Our target was R845, a putative ankyrin repeat protein from Acanthamoeba polyphaga mimivirus. The site ran across its helices and neighbouring loops, where exposed aromatic rings sat among lysines and aspartates.

Here is the target's sequence: MVEYLVSLGADVRSNYDHAIKSAFENGHLQVIKYLISLGSDVSMHYDYILLRASRNGYIDVVKYLIEQGVDPRTNNDKAVRKASKNGRLEIVEYLVTLGADIRIDNDSAVRWASKNGHIKTVEFLVAKGADIRAKNDYSLRHSSKHGHIKMVEYLVAQGADVRADNDYAIKWASGKGHLEVVKYLVEKGADFRADNDCAVKWASQTGRVEIVEYLVSKGAVCPY

And here is the 63-residue minibinder we began with: MSEEFIRQARSLKSRIEKATDLEEKLRLAEQLLFLATKNFNRELYEEAAGMVAELEKEVEPAN

Here is the predicted structure of the unmutated complex.
Amino acid sequence: MVEYLVSLGADVRSNYDHAIKSAFENGHLQVIKYLISLGSDVSMHYDYILLRASRNGYIDVVKYLIEQGVDPRTNNDKAVRKASKNGRLEIVEYLVTLGADIRIDNDSAVRWASKNGHIKTVEFLVAKGADIRAKNDYSLRHSSKHGHIKMVEYLVAQGADVRADNDYAIKWASGKGHLEVVKYLVEKGADFRADNDCAVKWASQTGRVEIVEYLVSKGAVCPY
Amino acid sequence: MSEEFIRQARSLKSRIEKATDLEEKLRLAEQLLFLATKNFNRELYEEAAGMVAELEKEVEPAN
Repeated sequence: MVEYLVSLGADVRSNYDHAIKSAFENGHLQVIKYLISLGSDVSMHYDYILLRASRNGYIDVVKYLIEQGVDPRTNNDKAVRKASKNGRLEIVEYLVTLGADIRIDNDSAVRWASKNGHIKTVEFLVAKGADIRAKNDYSLRHSSKHGHIKMVEYLVAQGADVRADNDYAIKWASGKGHLEVVKYLVEKGADFRADNDCAVKWASQTGRVEIVEYLVSKGAVCPY
Repeated sequence: MSEEFIRQARSLKSRIEKATDLEEKLRLAEQLLFLATKNFNRELYEEAAGMVAELEKEVEPAN
């Protein structure tokens, strides 16, 4: 693609932005270096490229940008937050060695990584002092909602409150059909009858037969 | 529908409309969803679920 655009005599200067952005977004470091060797100035796009490479796990692109003088902490440490959200552990580790602050935005790095089930990334963030209880136990609530049983187990072991926000976790896990999470939360003291048996009622309405049977066996009341 | 259910639904919808913080709007929309769920109201459930889905995109926009 890039060579084709150049061979056609295309205005390389007027199209540099699209070609370079595409190469960075797809992690094509050698294409990026080639476009720069043709006289491209990518400095106006550094923040965008760093964030996309961090999100997508392109460690070589991230390292190259840092070598070119890009600030790894730009936009309030958005690179480490995006890498954490997407489970890009090697990039998270690298950015932390460069002084990135993983606690920015009410621990959004650990919150998003937990929501998305990236357990190794969350373990690293916790080791570096992240607060897994931030935003009313957001990490436990949303890992439960999304069915990430290993994450839920980890967060509870780290002291997360299974009952946070009016038993949010068990209500959503029940409605979404996450049987292993539901069983674990009940085992750990969640009030499965909270909010007028909302959990079992929701499971029933969404056809989650095994969850309904389990919750009824524990004493929940479902009129249907 | 009971008068209490109707009153609660109207109150939550009004609070959603007035809230300026996106995360508070989302929290309120989720409460509306729970209200619909425990009262077996399919129309309100679908409305609230749509609100939740749209607000989730605004709170965590795609990269």

All structures were computed, and every verdict on binding reflected a predicted interface, with no experiment behind it.

At the outset, the binder's second helix laid L33, F34 and T37 on a patch formed by the target's W172, C198 and W202, while its third helix offered glutamates to target lysines. Each variant was made from, and compared with, the best design so far, which I'll call the baseline.

With T37I, in the second helix, predicted affinity rose sharply. Threonine had rested against the target's C198 and W202, with a backbone hydrogen bond to Q205. Isoleucine kept all of that and also reached target K201. Exchanging a hydroxyl for more hydrocarbon probably suited these greasy surroundings. This became the baseline.

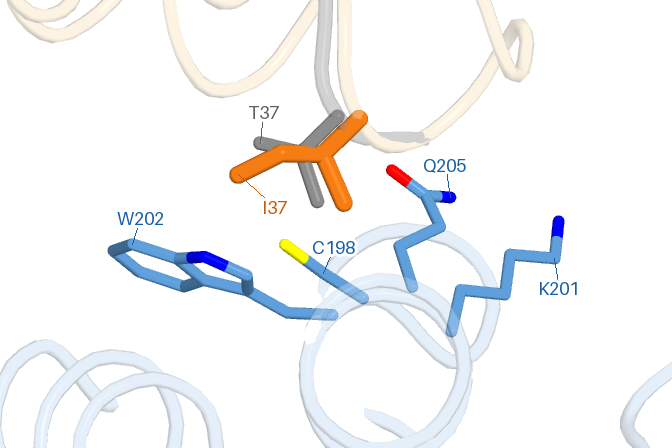
T37I, with the old side chain in gray, the new one in orange, and target residues C198, K201, W202 and Q205 in blue. Dashes in these pictures mark polar contacts in a single prediction; the text follows the consensus of the predictions, so the two can differ.

R27E/N63V was a poorer predicted binder. In the second helix, R27 had lacked a steady partner, and glutamate only grazed target K135. At the binder's tail, valine lay against target R55 as asparagine had, adding a backbone hydrogen bond. Binder F34 also traded target C198 for Y168. Neither replacement could be blamed individually.

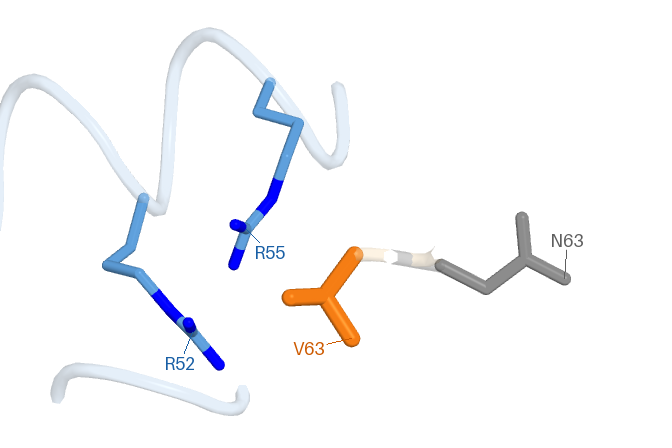
N63V beside target R52 and R55, with the old binder laid onto the new pose.

F40D, in the loop after the second helix, probably lowered predicted affinity. The ring had covered target K201, Q205, P223 and Y224, whereas aspartate made just a hydrogen bond to Q205. Binder I37 lost its touch on K201 too. A charged group may have been costly to tuck against this surface.

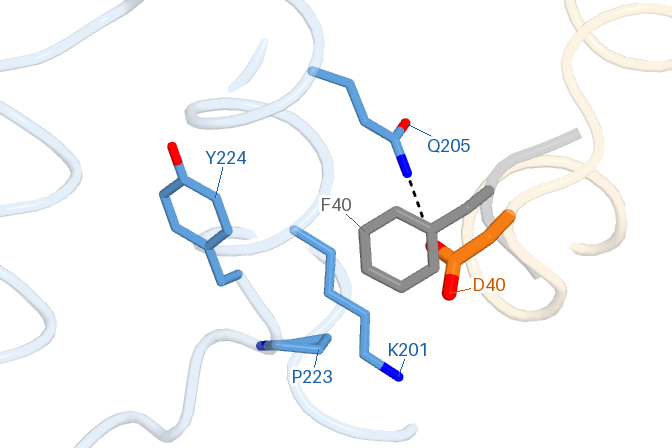
F40D with target K201, Q205, P223 and Y224.

After K38Y, predicted affinity fell steeply. This second-helix lysine had formed a salt bridge with target D195. Tyrosine still leaned on that aspartate but could not answer its charge, which was the likely problem, although the bridge from binder E23 to target K135 vanished as well.

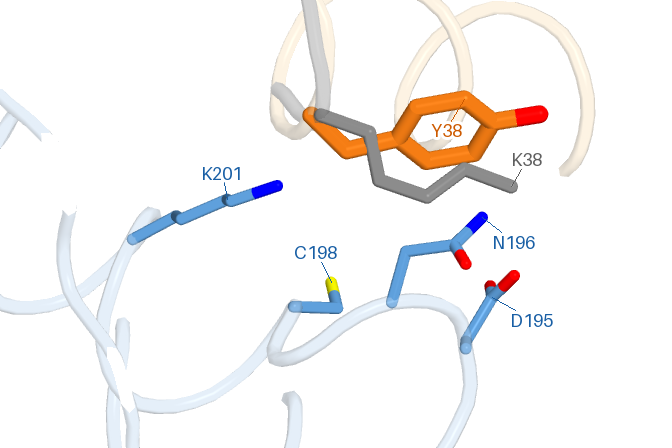
K38Y near target D195, N196, C198 and K201.

F40W left predicted affinity about where it was. Tryptophan retained target K201, Q205 and Y224 and exchanged P223 for C222, so the larger ring seemed to do much the same job. The baseline kept phenylalanine.

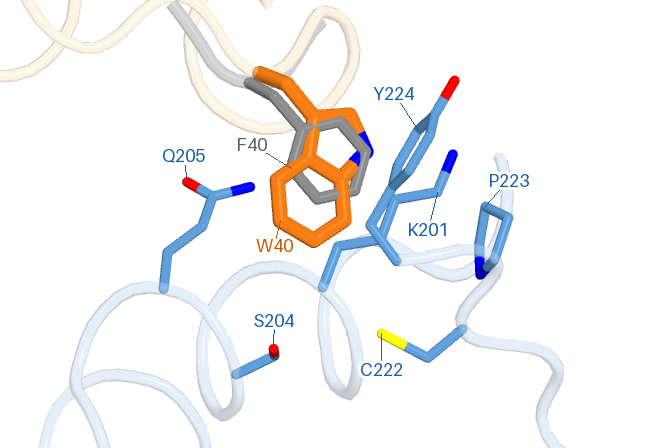
F40W among target K201, Q205, C222, P223 and Y224.

E60D, in the third helix, gave a poorer predicted binder. Glutamate had paired with target K115; the shorter aspartate paired with K85 instead and touched W112. Farther off, binder Y45 lost its hold on target W202. Conserving the charge, it appeared, was not enough to conserve how the helix sat.

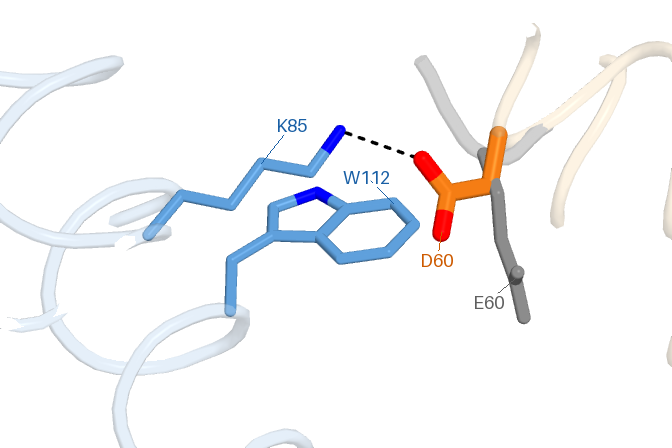
E60D beside target K85 and W112, with the old binder superimposed on the new pose.

Y45P made a far poorer predicted binder. Tyrosine had both pressed against target W202 and hydrogen-bonded to it. With proline, the binder could not be placed reliably, so there were no new contacts to read. Besides removing the ring and hydroxyl, proline lacks a backbone amide hydrogen and may have disturbed the third helix.

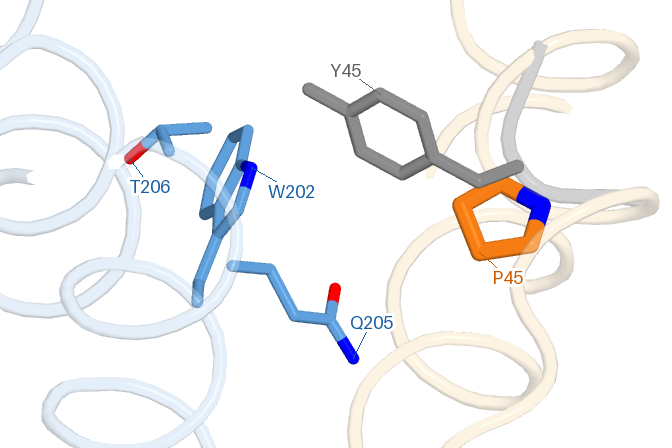
Y45P with target W202, Q205 and T206.

For K38R/F40D, predicted affinity fell. Arginine preserved the salt bridge to target D195 and also touched C198, while aspartate held only Y224 of the ring's former target partners. Binder Y45 again parted from target W202. The earlier F40D result made aspartate a suspect, but arginine was never tested alone.

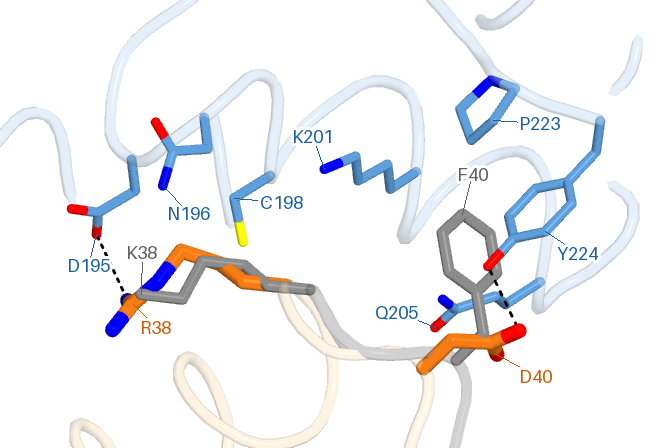
K38R/F40D with target D195, C198, K201, Q205 and Y224.

F40G produced no clear change in predicted affinity, and the baseline stood. Glycine merely brushed target Q205 and Y224, while the binder's far end found new backbone hydrogen bonds. Notice what this suggested about F40D: since the ring could go, the trouble there was more likely aspartate itself than the missing bulk.

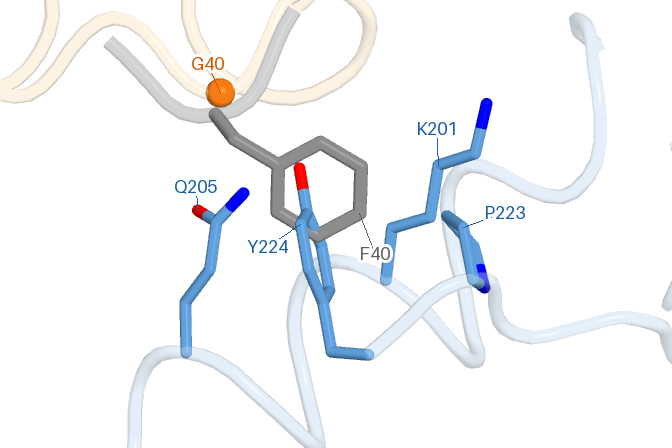
F40G beside target K201, Q205, P223 and Y224.

F34Y, back in the second helix, yielded a better predicted binder. Tyrosine kept phenylalanine's place against target K171, W172, C198 and W202, and added a hydrogen bond to W172. The gain plausibly came from acquiring a polar link without giving up the ring's fit. It joined T37I in the baseline.

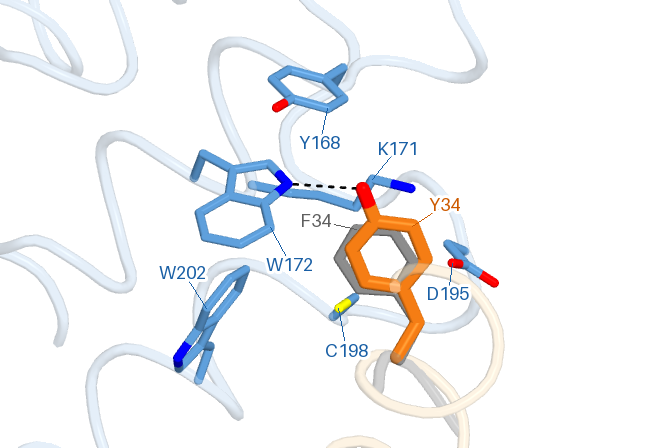
F34Y among target Y168, K171, W172, C198 and W202.

With N63Q, predicted affinity held roughly steady. The terminal asparagine had made a backbone hydrogen bond to target K82. Glutamine made such bonds to target R52 and R55 instead, and rested on R55 and K85. The tail had changed partners to no evident benefit, so asparagine stayed.

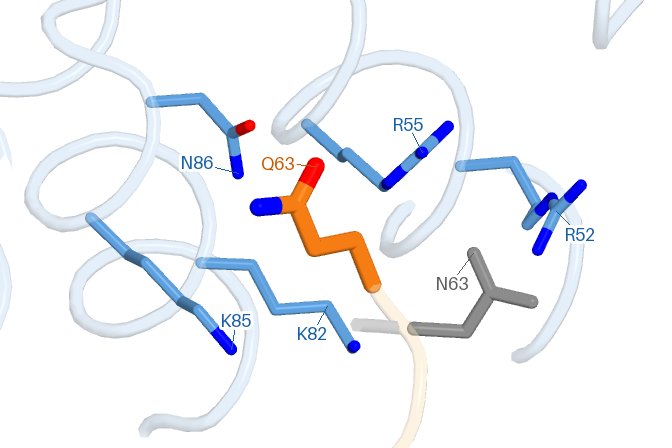
N63Q near target R52, R55, K82 and K85.

N63W was likewise neither a better nor a poorer predicted binder, and was set aside. Tryptophan kept the backbone bond to target K82 and spread over L51, R55 and K78. Extra contact at a presumably mobile chain end seemed to count for little.

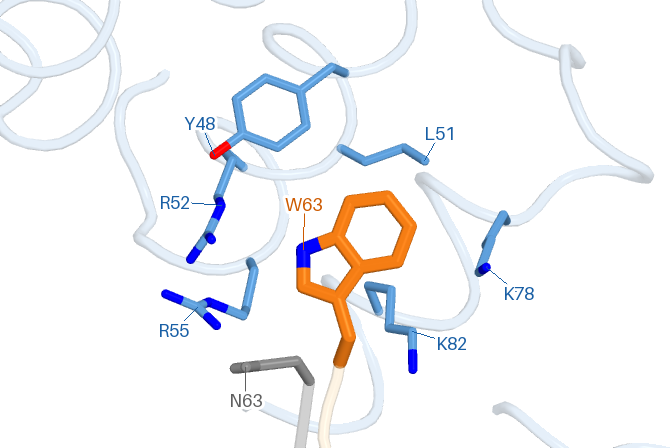
N63W with target L51, R55, K78 and K82.

V59I/P61A, at the end of the third helix, raised predicted affinity. Valine had made no lasting contact, but the longer isoleucine reached target W112. Alanine gave up proline's backbone hydrogen bond to target K85, and binder E60 gained one there. Covering the tryptophan could have helped, as could alanine's greater comfort in a helix; their contributions were not separated. Both entered the baseline.

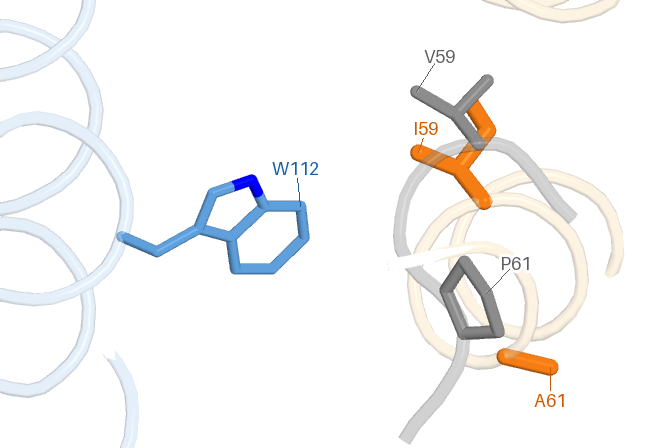
V59I/P61A with target W112.

E30D, in the second helix, made little difference to predicted affinity and was not kept. Glutamate had hydrogen-bonded to target Y168 and lain against Y168 and W172, which aspartate scarcely reached. Either those contacts mattered little, or a new one between binder V52 and target W172 compensated.

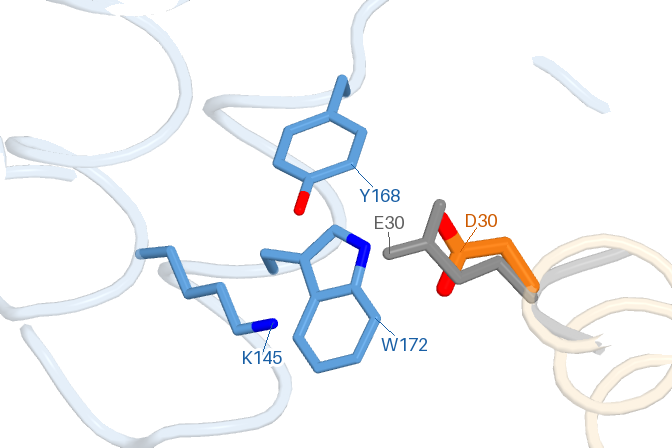
E30D near target K145, Y168 and W172.

The combination E30D/Y34F was a poorer predicted binder. Aspartate again only skimmed the target's rings, and phenylalanine stayed in the aromatic patch but lost the hydrogen bond to target W172. Binder I59 also left target W112. Because E30D alone had been neutral, the missing hydroxyl was the likelier cause, in agreement with F34Y.

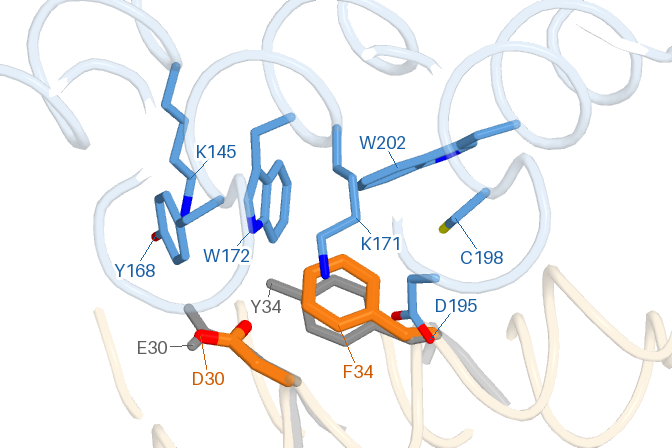
E30D/Y34F with target Y168, K171, W172, C198 and W202.

Predicted affinity was essentially unmoved by N63D, which was not carried forward. Aspartate retained asparagine's contacts with target K82 and W112 and added a hydrogen bond to W112. However, it sat near the like charge of target D105, and binder I59 lost W112, so gains and losses may have cancelled.

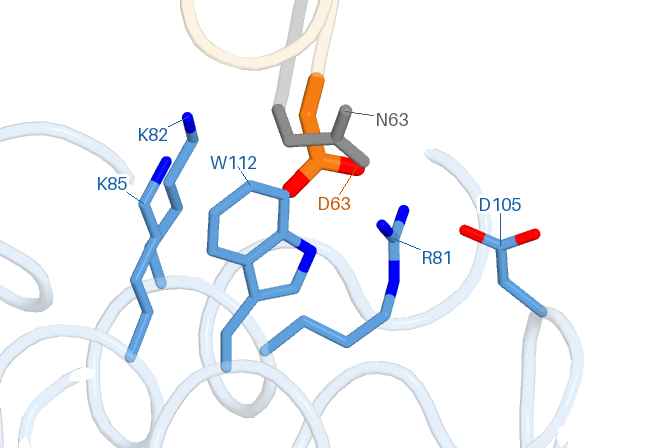
N63D beside target K82, K85, D105 and W112.

The best design therefore carried F34Y/T37I/V59I/P61A. It was a far better predicted binder than the starting design, and its interface was modelled with confidence.

Here is its sequence: MSEEFIRQARSLKSRIEKATDLEEKLRLAEQLLYLAIKNFNRELYEEAAGMVAELEKEIEAAN

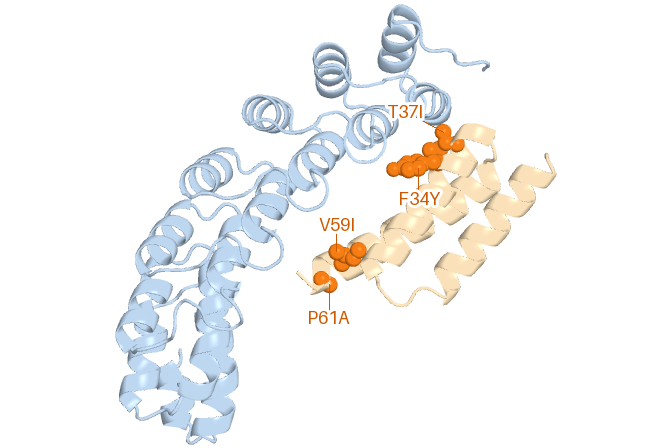
The whole final complex, with the target in pale blue, the binder in pale orange, and the side chains of F34Y/T37I/V59I/P61A as orange spheres.

So what did this target want from a binder? The predictions favored a helix lying across its W172, C198 and W202, with hydrophobic isoleucine at binder position 37 and, at 34, a tyrosine supplying both a ring and a hydrogen bond. Around that core, they favored a positive charge at binder position 38 facing target D195, and binder Y45 against target W202. Toward target W112, they preferred the binder's I59 and A61 taken together, with glutamate over aspartate at 60.

Other binder positions were more forgiving: 30 accepted a shorter acid, 40 a larger ring or no side chain, and 63 several quite different residues. The things to avoid, by these predictions, were losing the salt bridge at 38, removing the hydroxyl at 34, putting proline at 45 and, probably, placing aspartate at 40.